Researcher: The target is a putative nucleotidyltransferase from Bacillaceae. The site is a helix and the loop and strand that follow it.

Target sequence: MSEDTVIQQIISLLESCQGVNEAYLFGSRSNGTAGEHSDYDIAIKTNGISDKEFNLLAVQVQEDINTLHKIDFIHLNTLNNPVLLGNIINKGTLLYKKFA

Starting minibinder, 78 residues: HPLSAAEQRLRIPRAMNTFKRLMTALDDDPSSYGALTPREAAIMERMTDALDAGDYDEFLRLFNTLSPKEILRRLLAQ

Modeller: Every structure and outcome here is a computed prediction, with no laboratory measurement behind it.

Researcher: The first variant combines Leu10Ile in binder helix 1 with Lys69Arg and Leu76Val in helix 5. Leu10 touches target Leu68, Lys69 meets target Glu63 and Asp64, and Leu76 touches target Leu56. Is binding unchanged?

Modeller: Yes, predicted binding is about the same, so the start remains the parent, the design each change builds on. Ile10 and Val76 keep those leucine contacts, and Arg69 forms salt bridges with both acids. Similar chemistry seems tolerated.

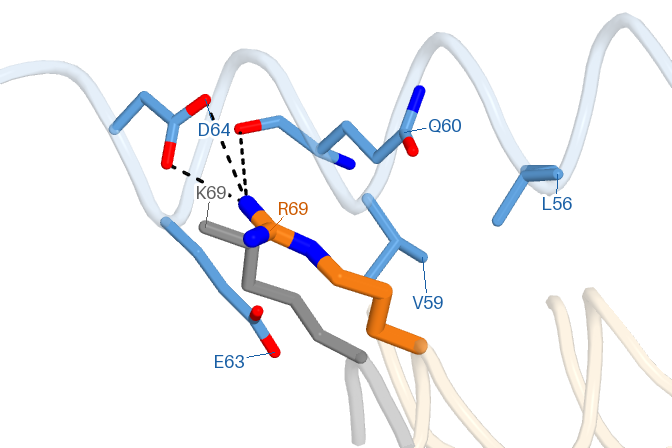
Lys69Arg beside target Gln60, Glu63 and Asp64, with the old side chain gray, the new one orange and target residues blue. In every panel, a dashed line is a polar contact in that particular model; the text goes by what most predictions agree on, which may be fewer bonds.

Researcher: Binder Arg11, in helix 1, rests against target Leu68. Would Arg11Ala be expected to raise or lower binding?

Modeller: Raise it, most likely, and this becomes the parent. Alanine only grazes Leu68, so contacts don't explain the gain. Removing a long, charged side chain beside a hydrophobic one may help.

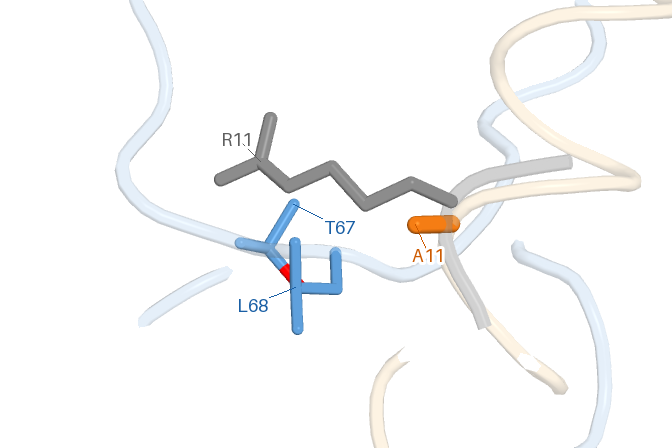
Arg11Ala beside target Thr67 and Leu68.

Researcher: Binder Lys69 now touches target Gln60 and pairs with Glu63 and Asp64. Is Lys69His a stronger or weaker binder than the parent?

Modeller: Weaker, by prediction, and the pose shifts. Histidine touches target Val59 and Gln62 and hydrogen-bonds to Glu63. Being mostly neutral, it probably complements the acids poorly.

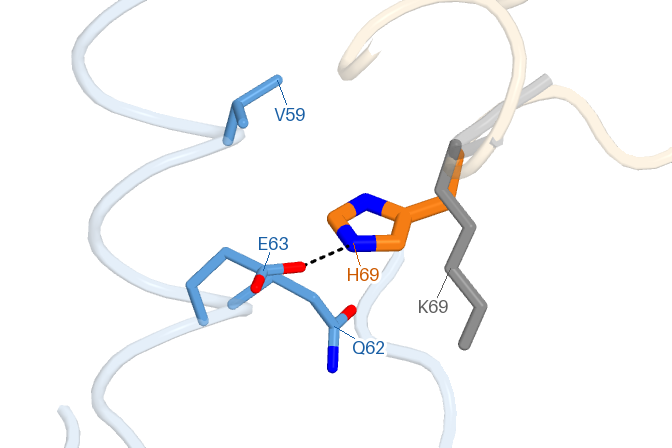
Lys69His near target Val59, Gln62 and Glu63, with the old binder laid onto the new pose.

Researcher: Binder Asn17, in helix 1, touches target Lys70 and hydrogen-bonds to Asp72 and the Ile71 backbone. Which word fits Asn17Asp, stronger or weaker?

Modeller: Weaker, in the model. Both hydrogen bonds disappear. Aspartate lacks the amide's hydrogen-bond donor and puts a negative charge beside target Asp72, which probably repels it.

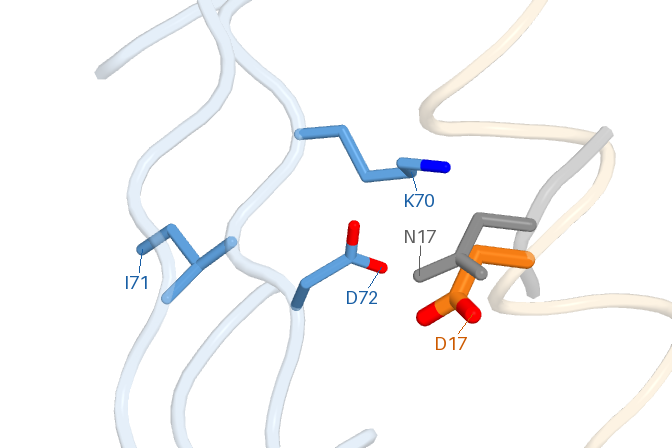
Asn17Asp beside target Lys70, Ile71 and Asp72.

Researcher: Binder Arg21, in helix 1, lies against target Asn55, Ala58 and Val59, hydrogen-bonding to Asn55 and the Phe73 backbone. Would Arg21Asn bind less well?

Modeller: No, it is predicted to bind better, and it is carried forward. Asparagine touches just target Asn55 and Ala58, but binder Thr24 now reaches target Asn55, and binder Ala25 reaches target Lys52 and Leu56. The shorter side chain may let the helix settle closer.

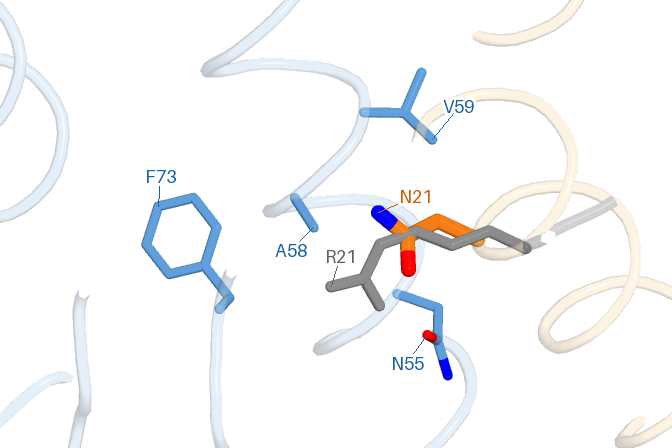
Arg21Asn beside target Asn55, Ala58, Val59 and Phe73.

Researcher: Binder Asn17 still contacts target Lys70 and the Ile71 backbone. What happens to binding with Asn17Thr?

Modeller: It is expected to go down. Threonine hydrogen-bonds to target Asp72 but loses the bond to Ile71. Aspartate loses it too, suggesting that this backbone bond matters.

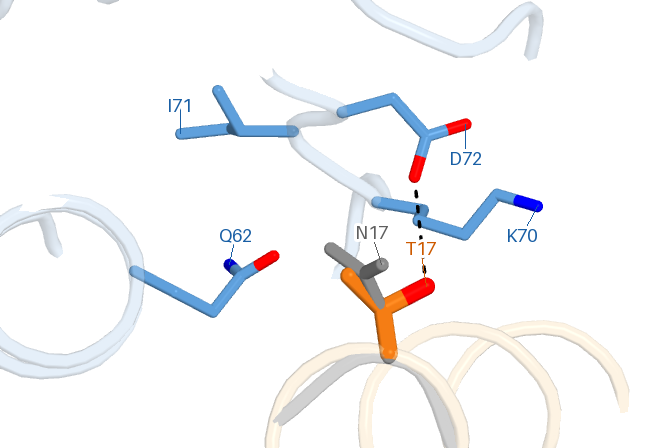
Asn17Thr beside target Lys70, Ile71 and Asp72.

Researcher: Binder Ser32, in helix 2, hydrogen-bonds to target Lys52. Does Ser32Asp leave binding unchanged?

Modeller: No, predicted binding falls. Aspartate makes a salt bridge with Lys52, but binder Ala25 and Asp29 lose touch with that lysine. The new pairing may draw it out of a better position.

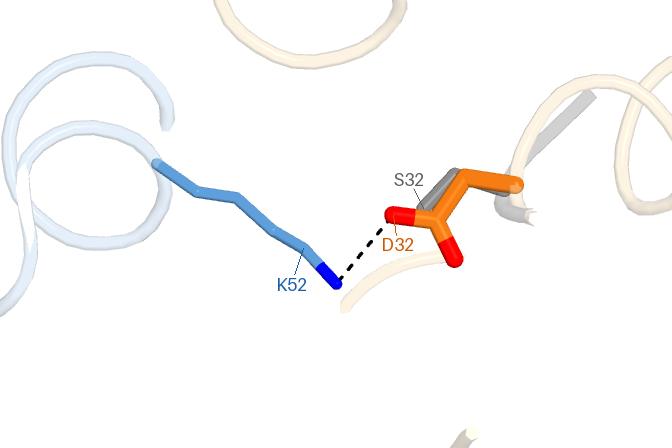
Ser32Asp beside target Lys52.

Researcher: Binder Asn21 sits against target Asn55 and Ala58. Should Asn21Trp raise or lower binding?

Modeller: Lower it sharply, the prediction says. Tryptophan adds contacts with target Val59 and Phe73, yet binder Ala25 and Asp29 let go of target Lys52. As with arginine, bulk here may prop the neighbouring residues away from the target.

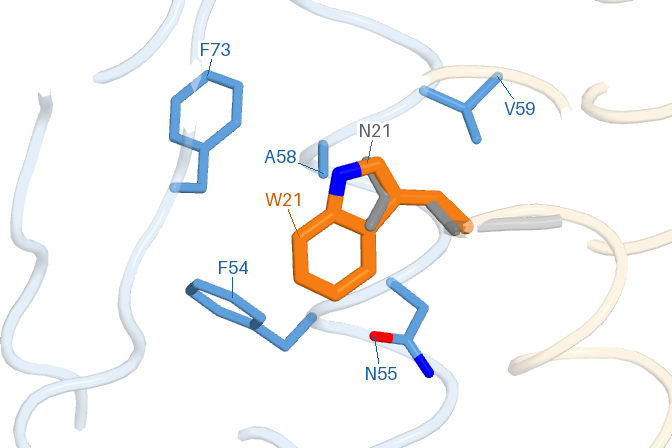
Asn21Trp among target Asn55, Ala58, Val59 and Phe73.

Researcher: In this parent, binder Lys69 simply rests against target Glu63. Is Lys69Leu stronger or weaker?

Modeller: Weaker, as modelled. Leucine touches target Gln60 and Glu63 but offers the acidic patch no positive charge, which may count even without a direct salt bridge.

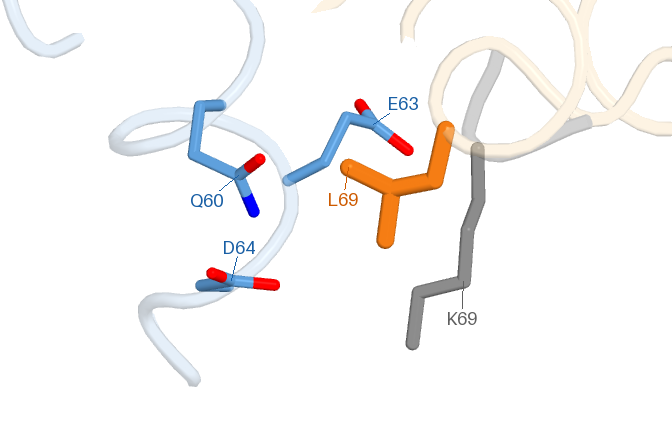
Lys69Leu beside target Gln60, Glu63 and Asp64.

Researcher: Binder Arg14, in helix 1, touches target Gln62 and Leu68 and hydrogen-bonds to the backbones of Gln62 and Thr67. Pick the word for Arg14Lys: stronger or weaker?

Modeller: Neither; predicted binding is about equal, and the parent stays. Lysine keeps the packing and the Thr67 bond and reaches target Lys70, so the Gln62 bond looks dispensable.

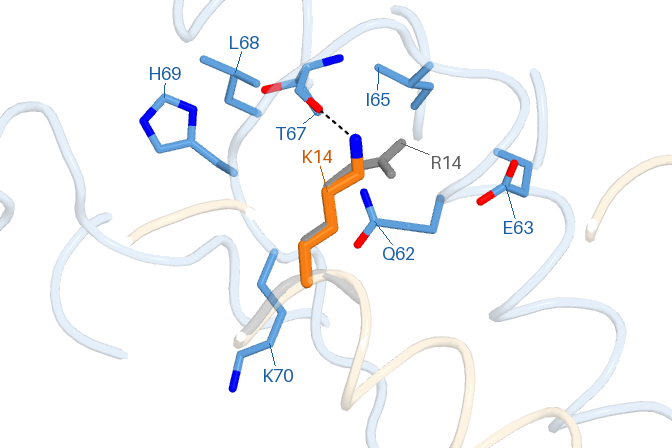
Arg14Lys beside target Gln62, Thr67, Leu68 and Lys70.

Researcher: Take Leu10Gly, Asn17Thr and Ser32Asn together. Binder Leu10 touches target His37 and Leu68, while Asn17 and Ser32 hydrogen-bond to target Ile71 and Lys52, respectively. Would this variant bind less well?

Modeller: Yes, far less well by prediction, with no reliable placement from which to read contacts. Asn17Thr is unfavorable alone, and glycine could cost packing and helix stability, but the blame can't be apportioned.

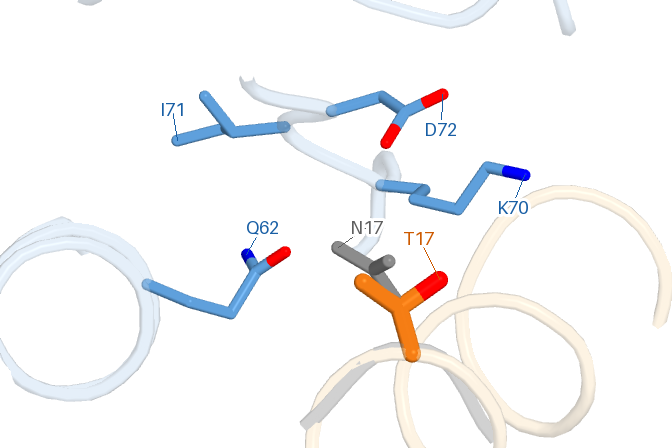
Asn17Thr near target Lys70, Ile71 and Asp72, with the variant laid onto the parent's pose.

Researcher: Binder Leu22, in helix 1, leans on target Val59. What happens with Leu22Val?

Modeller: Predicted binding drops steeply. Valine makes no consistent target contact, and binder Asn21, Thr24 and Ala25 lose contacts too. Shorter and less suited to a helix, it may unsettle this whole stretch.

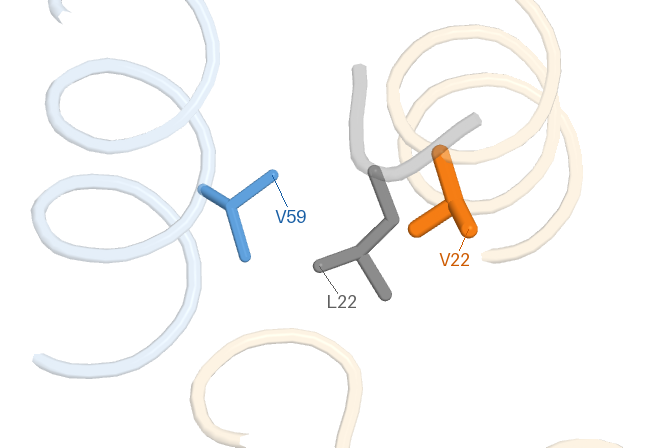
Leu22Val beside target Val59.

Researcher: Next come Leu10Tyr, Arg14Gln and Lys69Tyr together. On the target, the old leucine touches His37 and Leu68, the arginine Gln62, Thr67 and Leu68, and the lysine Glu63. Is binding unchanged?

Modeller: No, computed binding falls a long way, and the binder's position becomes uncertain. Added aromatic bulk and lost positive charge are plausible causes, but no single change is isolated.

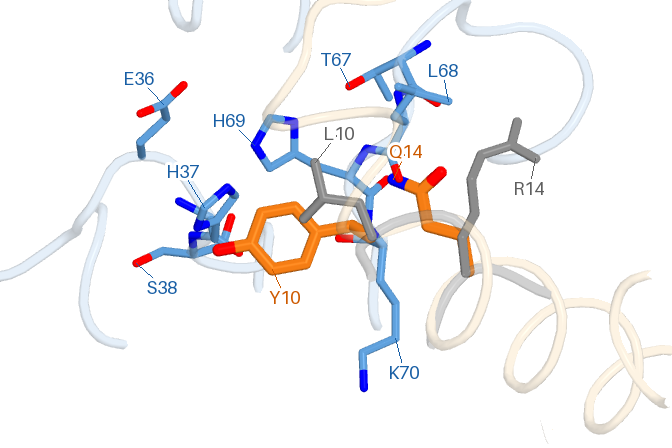
Arg14Gln and Leu10Tyr near target His37, Thr67 and Leu68, with the variant laid onto the parent's pose.

Researcher: Back to binder Ser32 and its hydrogen bond to target Lys52. Would Ser32Glu raise or lower binding?

Modeller: It is expected to lower it. Like aspartate, glutamate pairs with Lys52 while binder Asp29 loses its contact there. Another acid may merely compete for the same lysine.

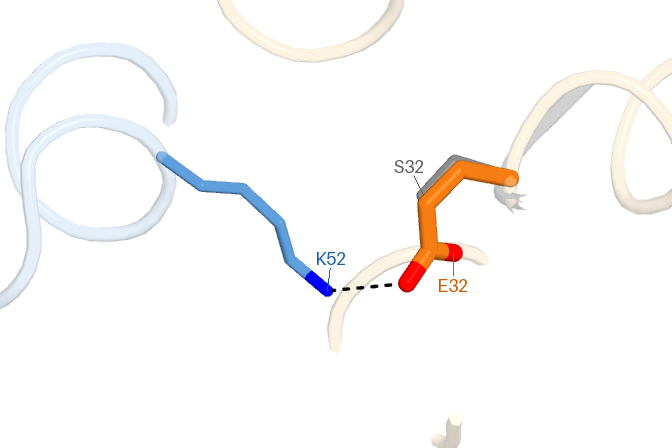
Ser32Glu beside target Lys52.

Researcher: On the current parent, where binder Lys69 touches target Glu63, is Lys69His stronger or weaker?

Modeller: Weaker again in the prediction. Histidine keeps that contact and hydrogen-bonds to target Asp64, which apparently doesn't replace a full positive charge.

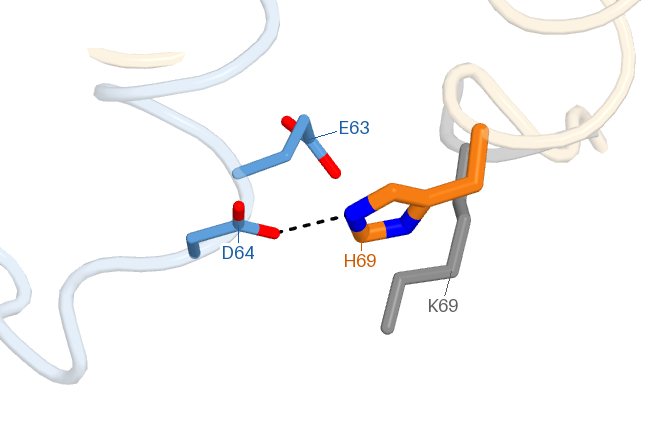
Lys69His beside target Glu63 and Asp64.

Researcher: Consider Thr24Asn in helix 1 with Leu75Ile and Leu76Arg in helix 5. Thr24 touches target Asn55, and Leu75 touches target Leu56, which Leu76 only brushes. Which word fits, stronger or weaker?

Modeller: Stronger, as predicted, and all three enter the parent. Asn24 and Ile75 keep the old contacts, while Arg76 lies along target Leu56 and hydrogen-bonds to Gln60. That reach could contribute, though the gain belongs to the set.

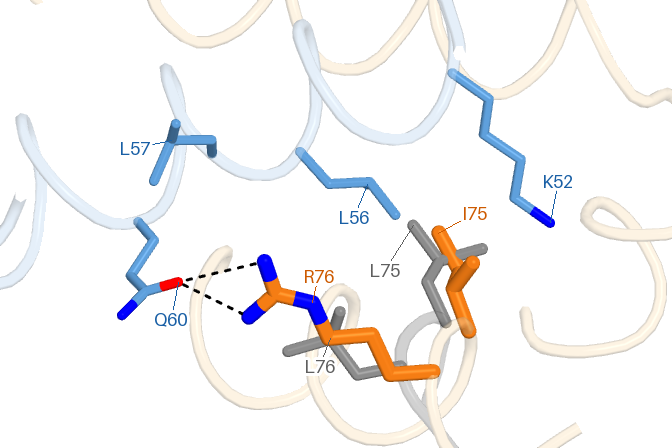
Leu76Arg and Leu75Ile beside target Lys52, Leu56, Leu57 and Gln60.

Researcher: Binder Arg14 now has a salt bridge to target Glu63, besides its packing and backbone bonds. Would Arg14Pro bind less well?

Modeller: No, about as well in the model, and the parent is retained. Proline loses those polar links but nestles against target Gln62, Leu68 and His69, and binder Asn17 gains a hydrogen bond to Gln62. These may compensate, although proline often disrupts helices.

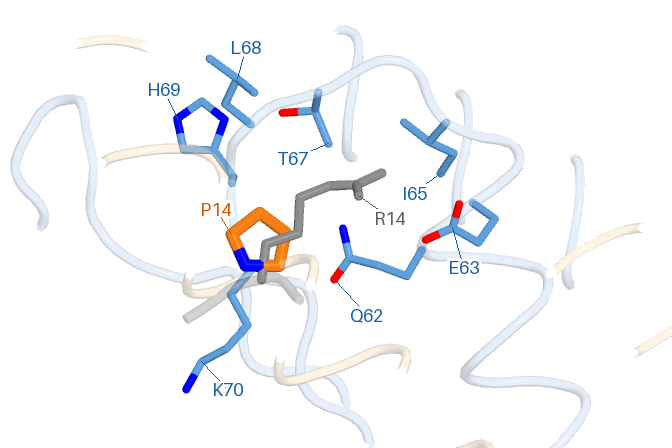
Arg14Pro beside target Gln62, Glu63, Leu68 and His69.

Researcher: Binder Arg76 contacts target Leu56 and Gln60. What happens with Arg76Lys?

Modeller: Predicted binding stays put, as does the parent. Lysine keeps the Gln60 hydrogen bond without touching Leu56, so that packing seems optional at this position.

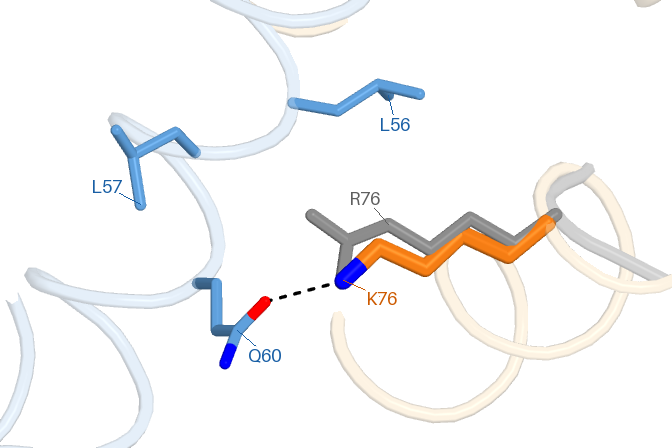
Arg76Lys beside target Leu56, Leu57 and Gln60.

Researcher: Which design ranks highest overall?

Modeller: The one carrying Arg11Ala, Arg21Asn, Thr24Asn, Leu75Ile and Leu76Arg. It is predicted to bind far better than the start, with a confidently modelled interface.

Final sequence: HPLSAAEQRLAIPRAMNTFKNLMNALDDDPSSYGALTPREAAIMERMTDALDAGDYDEFLRLFNTLSPKEILRRIRAQ

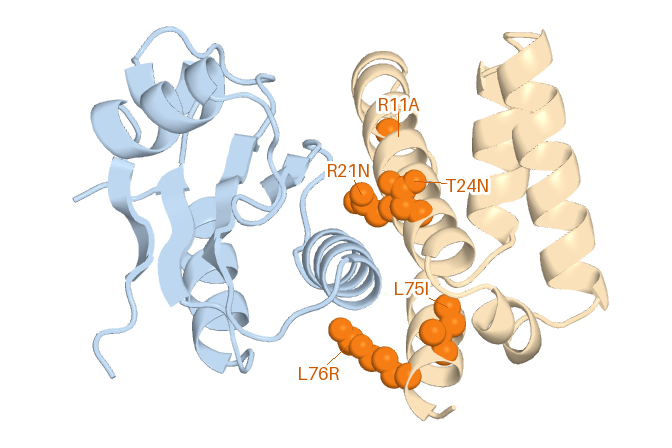
The final complex, with the target pale blue, the binder pale orange and side chains that differ from the start as orange spheres.

Researcher: What does this target want from a binder?

Modeller: Binder helices 1 and 5 carry most of the interface. In helix 1, the predictions favor Asn17 bonding to the target's Ile71 backbone, leucine at 22 near target Val59, compact asparagine at 21, and alanine over arginine at 11. Leu10 covers target Leu68, though it is never varied alone, and position 14 accepts arginine, lysine or proline.

In helix 5, they favor a positive charge at 69, facing target Glu63 and Asp64. Hydrophobic Leu72 and Ile75 cover target Leu56, and either arginine or lysine at 76 reaches target Gln60. In helix 2, serine at 32 suits target Lys52.

They disfavor aspartate or threonine at 17, bulk at 21, valine at 22, acids at 32, and histidine or leucine at 69. An added contact or salt bridge seems a poor trade when neighbouring residues lose their hold on the target.